Client: The target is the bacterial UPF0102 protein SMC1_02305.

Target sequence: MRSCRLGGQHNRALGNAGEELAVRWLTDHGFRVVARNLRTSYGELDVVAEKNGHVHVVEVKTRSGIGYGSPLEAIDHRKQEHLRRSTMAALAAGVPGLTRPTRGIHIDAMSILMSDGAAPCIEFLEDVLA

Starting binder: GRLVTLSLLDEDGEIIVSLRFRIPEYVHSLLMSSEYDPELRRQVNELMERIQREALEIIEENPDISRDELREIIRRKFIEGMEEIRRSRQ

Predicted structure:
Amino acid sequence: MRSCRLGGQHNRALGNAGEELAVRWLTDHGFRVVARNLRTSYGELDVVAEKNGHVHVVEVKTRSGIGYGSPLEAIDHRKQEHLRRSTMAALAAGVPGLTRPTRGIHIDAMSILMSDGAAPCIEFLEDVLA
Amino acid sequence: GRLVTLSLLDEDGEIIVSLRFRIPEYVHSLLMSSEYDPELRRQVNELMERIQREALEIIEENPDISRDELREIIRRKFIEGMEEIRRSRQ
Repeated sequence: MRSCRLGGQHNRALGNAGEELAVRWLTDHGFRVVARNLRTSYGELDVVAEKNGHVHVVEVKTRSGIGYGSPLEAIDHRKQEHLRRSTMAALAAGVPGLTRPTRGIHIDAMSILMSDGAAPCIEFLEDVLA
Repeated sequence: GRLVTLSLLDEDGEIIVSLRFRIPEYVHSLLMSSEYDPELRRQVNELMERIQREALEIIEENPDISRDELREIIRRKFIEGMEEIRRSRQ
């Protein structure tokens, strides 16, 4: 566990810890996680979960304390469109372990703030693509 | 209003408190915009860190506080903080 101070690998390790926390949080709140990092022809879905017969696609973003954001690349419909298309592609292809037919599809966002010297906090926003 | 759940966790990832409440549509829109706006996301993160500290202080000073009382206090702080962020960007 030595030599973990690499920029890219640190960010990846933080993201992996965030995804583990997200799965635990969802389970604690009554979701059944059926897939993680699910690849589709349009992109990758972070977490696919099910609750009460509804499918929840959860985008997970992990932040480490005071971080600098990248300059905006096209923050616009393109990113939302990729998420919608990835979700539909995954459902059409079939997600192993998912109960079918679904009663509804939800796209949710989870933000995990991992601050130095402070406990993590989670913001879970339901139905972000209305 | 849309629903948000704010959770404070310990260092082991166990939930200390989870507070679910409704937020105005403009707050929801700001949160969604922060996914694609790094400066806005930084401002939201700073607010969340402040709320976390204040929530822990409230709990320490008022160990008998009800969950409903804590939720309403934190909801108000969150919405007021988001409104301040909104104003600062006009």

Consultant: Every structure and effect on binding here is a computed prediction, not a measurement.

Client: Round one changes the binder's G to I at position 13 and I to W at position 23. G13, in a loop, grazes target L21 and R24; I23, on strand 2, grazes target L125.

Consultant: The pair ranks far worse. No reliable bound arrangement emerges, so contacts cannot explain why. Either site may lack room for added bulk.

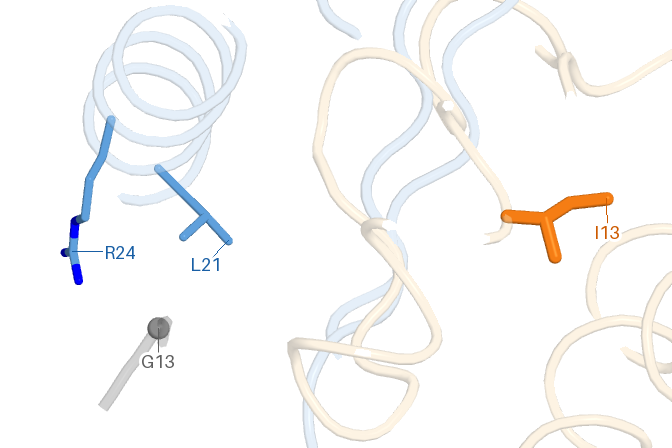
G to I at position 13, overlaid on the earlier pose, with the old residue gray, the new orange, and target L21 and R24 blue. Only one of the repeated predictions is pictured each time, with dashes for its possible hydrogen bonds; the discussion ignores those that don't recur across predictions.

Client: What about D to L at position 10 and N to M at position 45? Loop residue D10 brushes target A119 and P120, while N45, on helix 2, rests against target L113.

Consultant: Predicted affinity is essentially unchanged, so neither is kept. Leucine remains peripheral, and methionine meets target R63 as well as L113, apparently to little benefit.

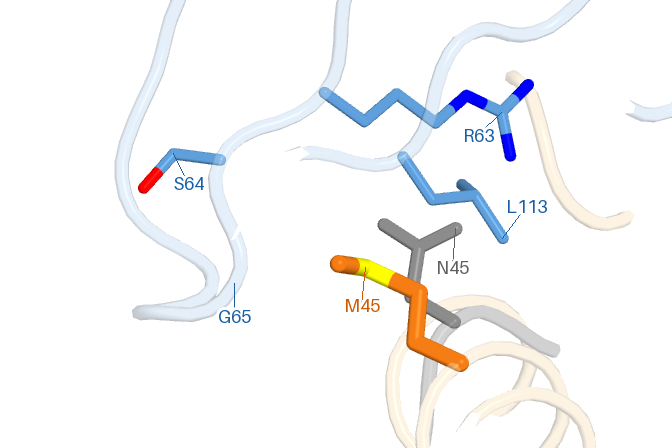
N to M at position 45, with target R63 and L113.

Client: On strand 1, take R to V at position 2 and L to D at position 6. R2 hydrogen-bonds to target D127's backbone, and L6 lies against target E123.

Consultant: The predicted effect is strongly negative, with no dependable placement of the binder. Aspartate may repel target E123 and favors strands poorly, though losing the arginine could also matter.

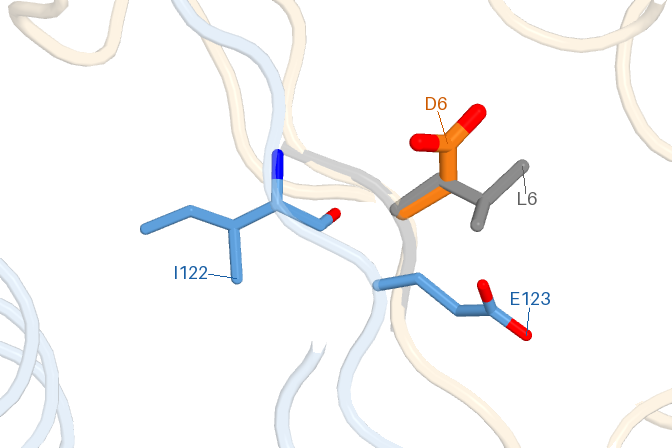
L to D at position 6, overlaid on the earlier pose beside target I122 and E123.

Client: Next come T to Y at position 5 and E to F at position 35. T5 touches target W25 and pairs backbones with F124; E35, on helix 1, skims target K61 and R63.

Consultant: This ranks worse. Tyrosine adds packing with target H29 and F124, and phenylalanine meets L72 and I75. However, target E126 loses its backbone bond to binder L3 and its salt bridge to binder R20, which may outweigh that packing.

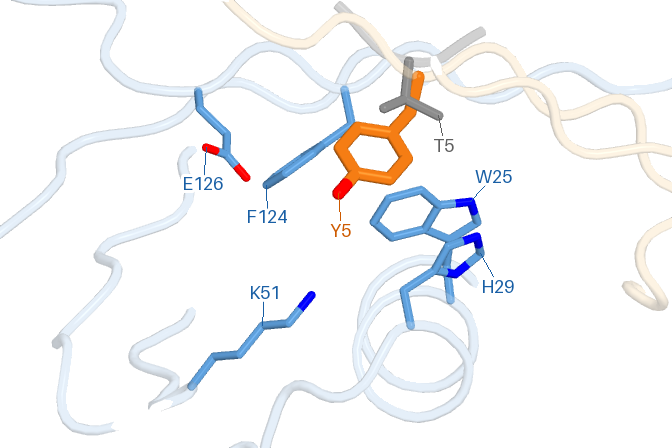
T to Y at position 5, with target W25, H29 and F124.

Client: And L to I at position 3 with Q to N at position 52? L3 packs and pairs backbones with target E126; Q52, on helix 2, hydrogen-bonds to the target backbone at A119 and P120.

Consultant: The ranking hardly moves, leaving the starting design as the running best. Isoleucine preserves leucine's contacts. The shorter asparagine trades its hydrogen bonds for contact with target C121, perhaps an even exchange.

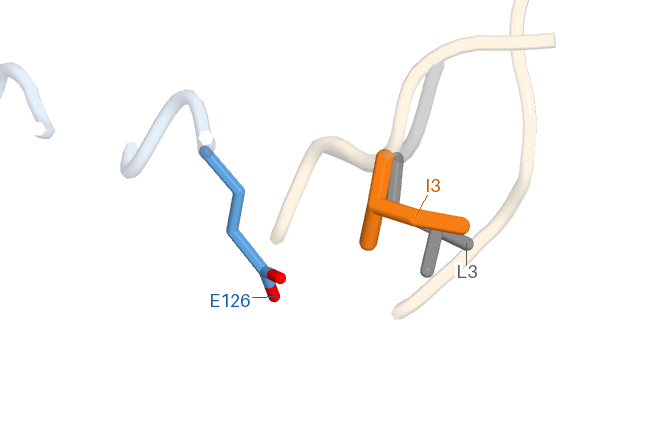
L to I at position 3, with target E126.

Client: Round six has L to Q at position 9 and N to Y at position 45. L9, on strand 1, nestles among target L21, P120 and I122 and bonds to P120's backbone; N45 touches target L113.

Consultant: Predicted affinity falls sharply, and the binder's placement becomes uncertain. Polar glutamine may suit that hydrophobic patch badly, or tyrosine may crowd its neighbors.

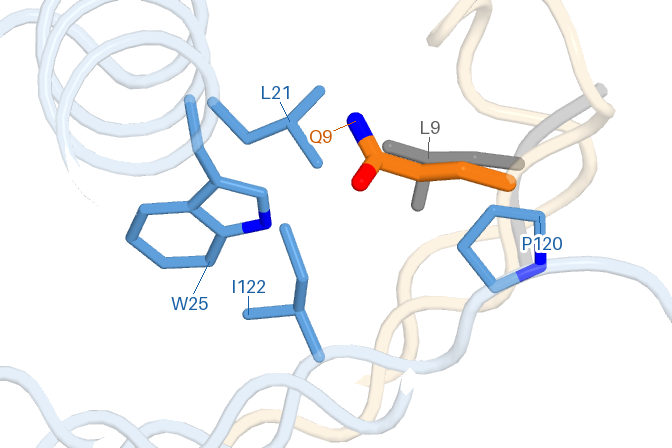
L to Q at position 9, with target L21, P120 and I122.

Client: Suppose L to I at position 3, beside target E126, accompanies E to D at position 35, where glutamate only skims target K61 and R63.

Consultant: The modelled interface improves, and both substitutions enter the running best. Isoleucine keeps the same contacts, while aspartate lies against target K61 and forms a salt bridge with R63. The shorter acid plausibly positions its charge better, although it is not tested alone.

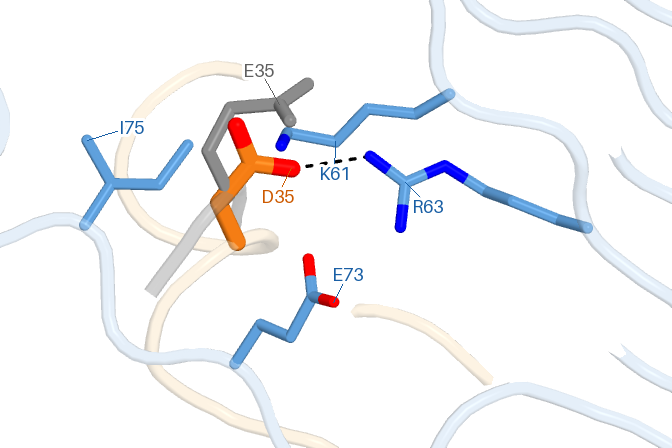
E to D at position 35, with target K61 and R63.

Client: What of R to Q at position 41 and R to M at position 75? R41, on helix 2, presses against the likewise positive target R63; R75, on helix 3, has no lasting target contact.

Consultant: Predicted affinity rises, and both carry forward. Glutamine still touches target R63, probably with less repulsion. Methionine makes no steady contact, but an indirect contribution remains possible.

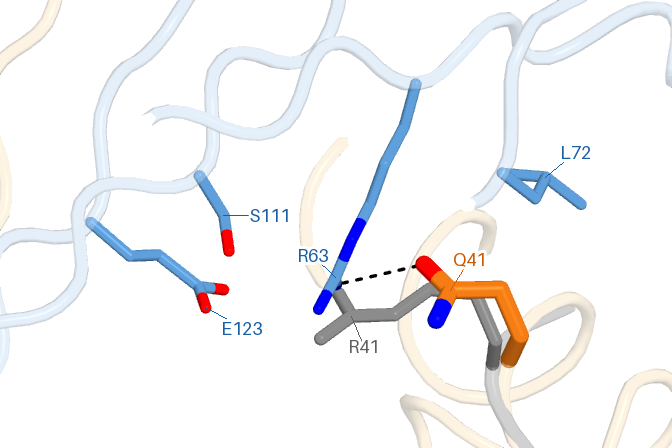
R to Q at position 41, with target R63 and L72.

Client: Now consider V to D at position 4 and D to V at position 35. V4, on strand 1, touches target L125; D35 forms salt bridges with target K61 and R63.

Consultant: The modelled interface deteriorates greatly, and the binder shifts. The new aspartate sits near target E123, while valine meets L72 and cannot form salt bridges. Repulsion and lost attraction probably combine.

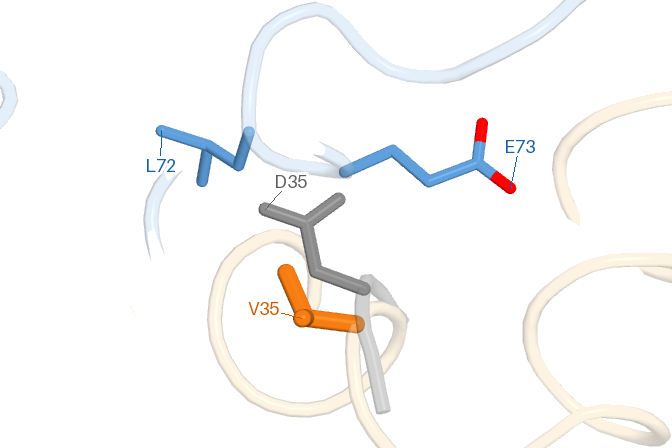
D to V at position 35, with the old binder overlaid on the new pose near target L72 and E73.

Client: How do S to V at position 34 and Q to R at position 41 fare? S34, on helix 1, brushes target R63, and Q41 leans on it.

Consultant: They are predicted to impair binding. Both new side chains contact target R63, which may dislike a restored positive neighbor, a nonpolar one, or both.

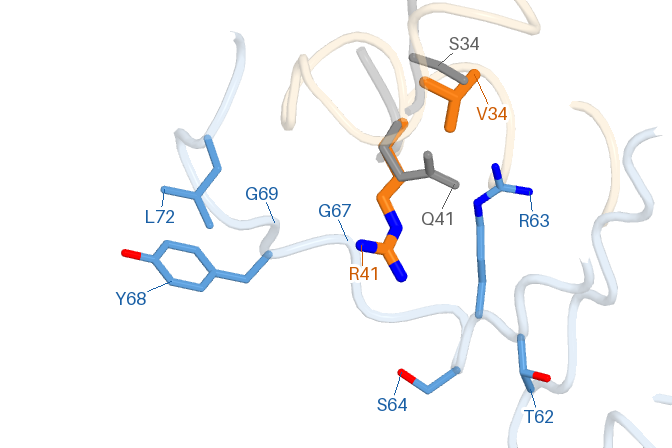
Q to R at position 41 and S to V at position 34, with target R63 and Y68.

Client: Round eleven brings G to A at position 13 and D to E at position 35. G13 grazes target L21 and R24; D35 pairs with target K61 and R63.

Consultant: This ranks far worse. Alanine's contacts resemble glycine's, but glutamate pairs with target K79 instead. Acid length may matter, though the loop could also need glycine's flexibility.

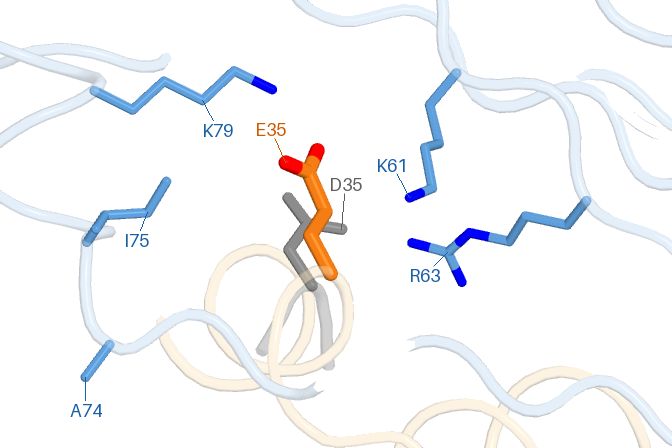
D to E at position 35, with target K61, R63 and K79.

Client: Then there are L to I at position 6 and E to M at position 49. L6 touches target E123; E49, on helix 2, hydrogen-bonds to target S115.

Consultant: The predicted effect is positive, so both join the running best. Isoleucine only brushes target I122, and methionine L113 and S115, while binder L8 gains contact with target C121. These light contacts explain little; isoleucine's preference for strands may help.

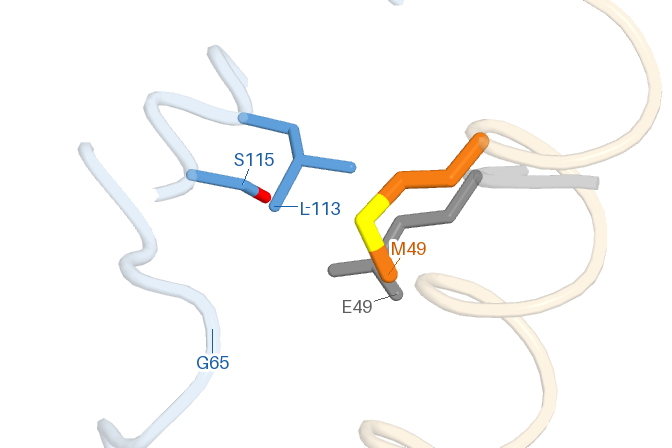
E to M at position 49, with target L113 and S115.

Client: What follows from L to F at position 9 and E to V at position 11? L9 sits among target L21, P120 and I122; loop residue E11 skims target A119.

Consultant: Predicted affinity stays about level, and neither is adopted. Valine remains marginal. Phenylalanine covers the same patch, suggesting tolerance for another hydrophobic residue, although the backbone bond to target P120 and binder E14's salt bridge disappear.

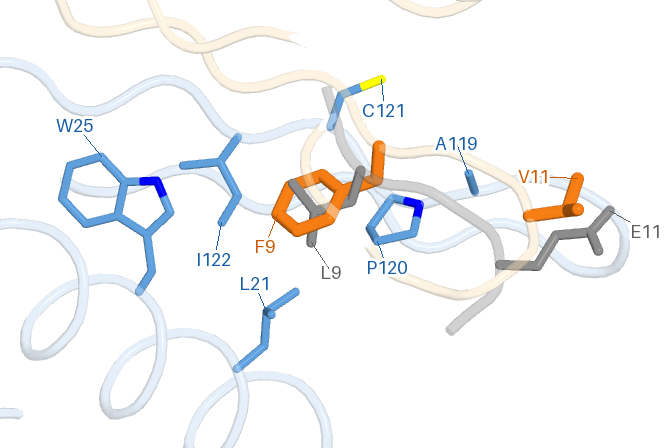
L to F at position 9 and E to V at position 11, with target L21, A119, P120 and I122.

Client: And I to F at position 3 with D to K at position 35? I3 packs and pairs backbones with target E126; D35 touches target K61 and bridges to R63.

Consultant: Predicted affinity falls. Phenylalanine retains isoleucine's contacts, whereas lysine puts positive charge near target R63, making charge reversal the likelier cause.

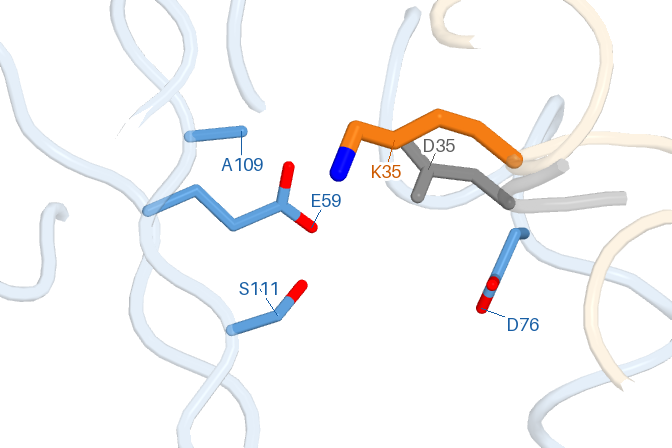
D to K at position 35, with the old binder overlaid on the new pose near target E59 and D76.

Client: Take I to A at position 3 and Y to K at position 36. I3 lies against target E126; Y36, on helix 1, now grazes target S70 and P71.

Consultant: The pair ranks worse. Alanine keeps the backbone bond but loses the packing, and lysine meets target A74. Removing bulk from the strand may cost something, as may losing the aromatic ring.

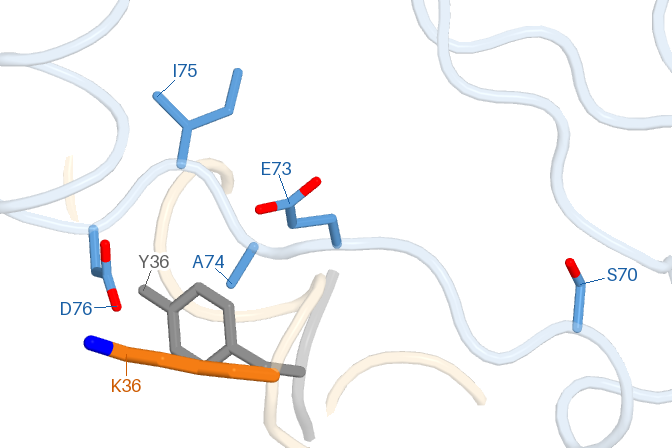
Y to K at position 36, with target S70 and A74.

Client: How about E to D at position 14 and L to D at position 31? Loop residue E14 forms a salt bridge with target R24; L31, on helix 1, rests on target L125.

Consultant: A large drop in predicted affinity follows. The loop's salt bridge survives, but binder D31 approaches the acidic target E123, and binder Q41 and N45 lose packing. Replacing hydrophobic contact with repulsion is the likely problem.

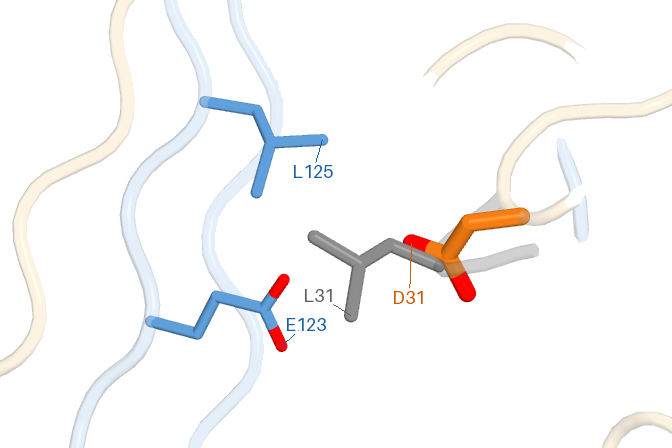
L to D at position 31, with target E123 and L125.

Client: Round seventeen pairs R to S at position 2 with V to F at position 4. R2 bonds to target D127's backbone, and V4 touches target L125.

Consultant: The modelled interface deteriorates. Serine loses that bond, phenylalanine spreads across target E123 and L125, and binder L8 and Q52 lose packing against target C121. Serine may be too short, or the ring may displace its neighbors.

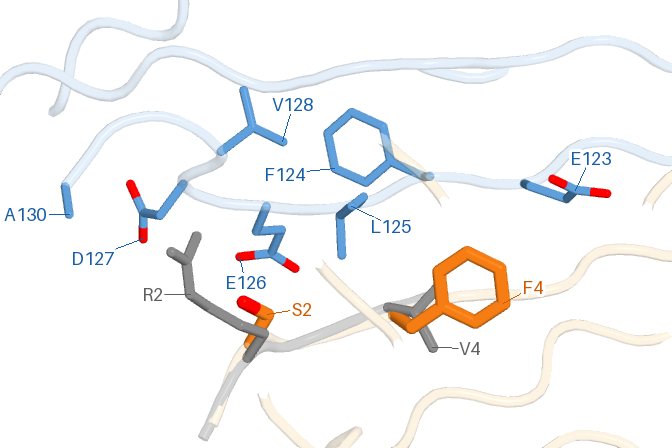
V to F at position 4 and R to S at position 2, with target E123, L125 and D127.

Client: Which design comes out best overall?

Consultant: The one from round twelve, which ranks far better than the start and has a confidently predicted interface. Its new residues are I3, I6, D35, Q41, M49 and M75.

Final binder: GRIVTISLLDEDGEIIVSLRFRIPEYVHSLLMSSDYDPELQRQVNELMMRIQREALEIIEENPDISRDELREIIMRKFIEGMEEIRRSRQ

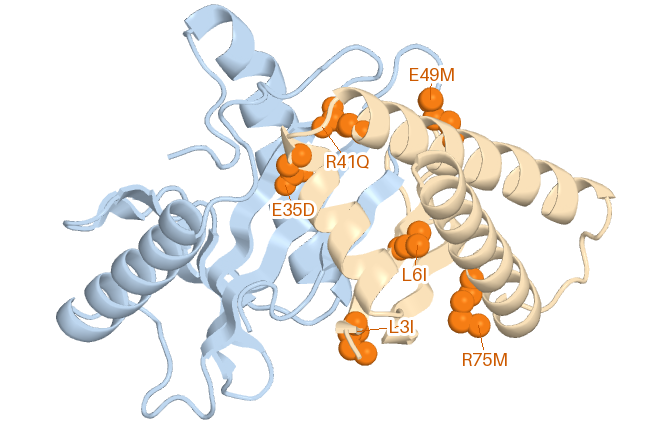
The final complex, with the target pale blue, the binder pale orange and the substituted side chains as orange spheres.

Client: So what does this target want from a binder?

Consultant: The predictions favor a strand pairing through binder positions 3, 5, 7 and 9 with the target backbone from E126 to P120. They favor hydrophobic side chains at binder position 9, facing target L21 and I122, and at 4, 31 and 32, around target L125. Near target K61 and R63, they prefer a short acid at binder position 35 and neutral glutamine at 41. Binder R2, E14 and R20 supply further polar contacts.

Because substitutions come in pairs, individual preferences remain inferences. Still, the predictions argue against acids at binder positions 4, 6 and 31 near target E123, positive charge at 35 or 41, large rings at 4 or 5, and replacing glycine at 13.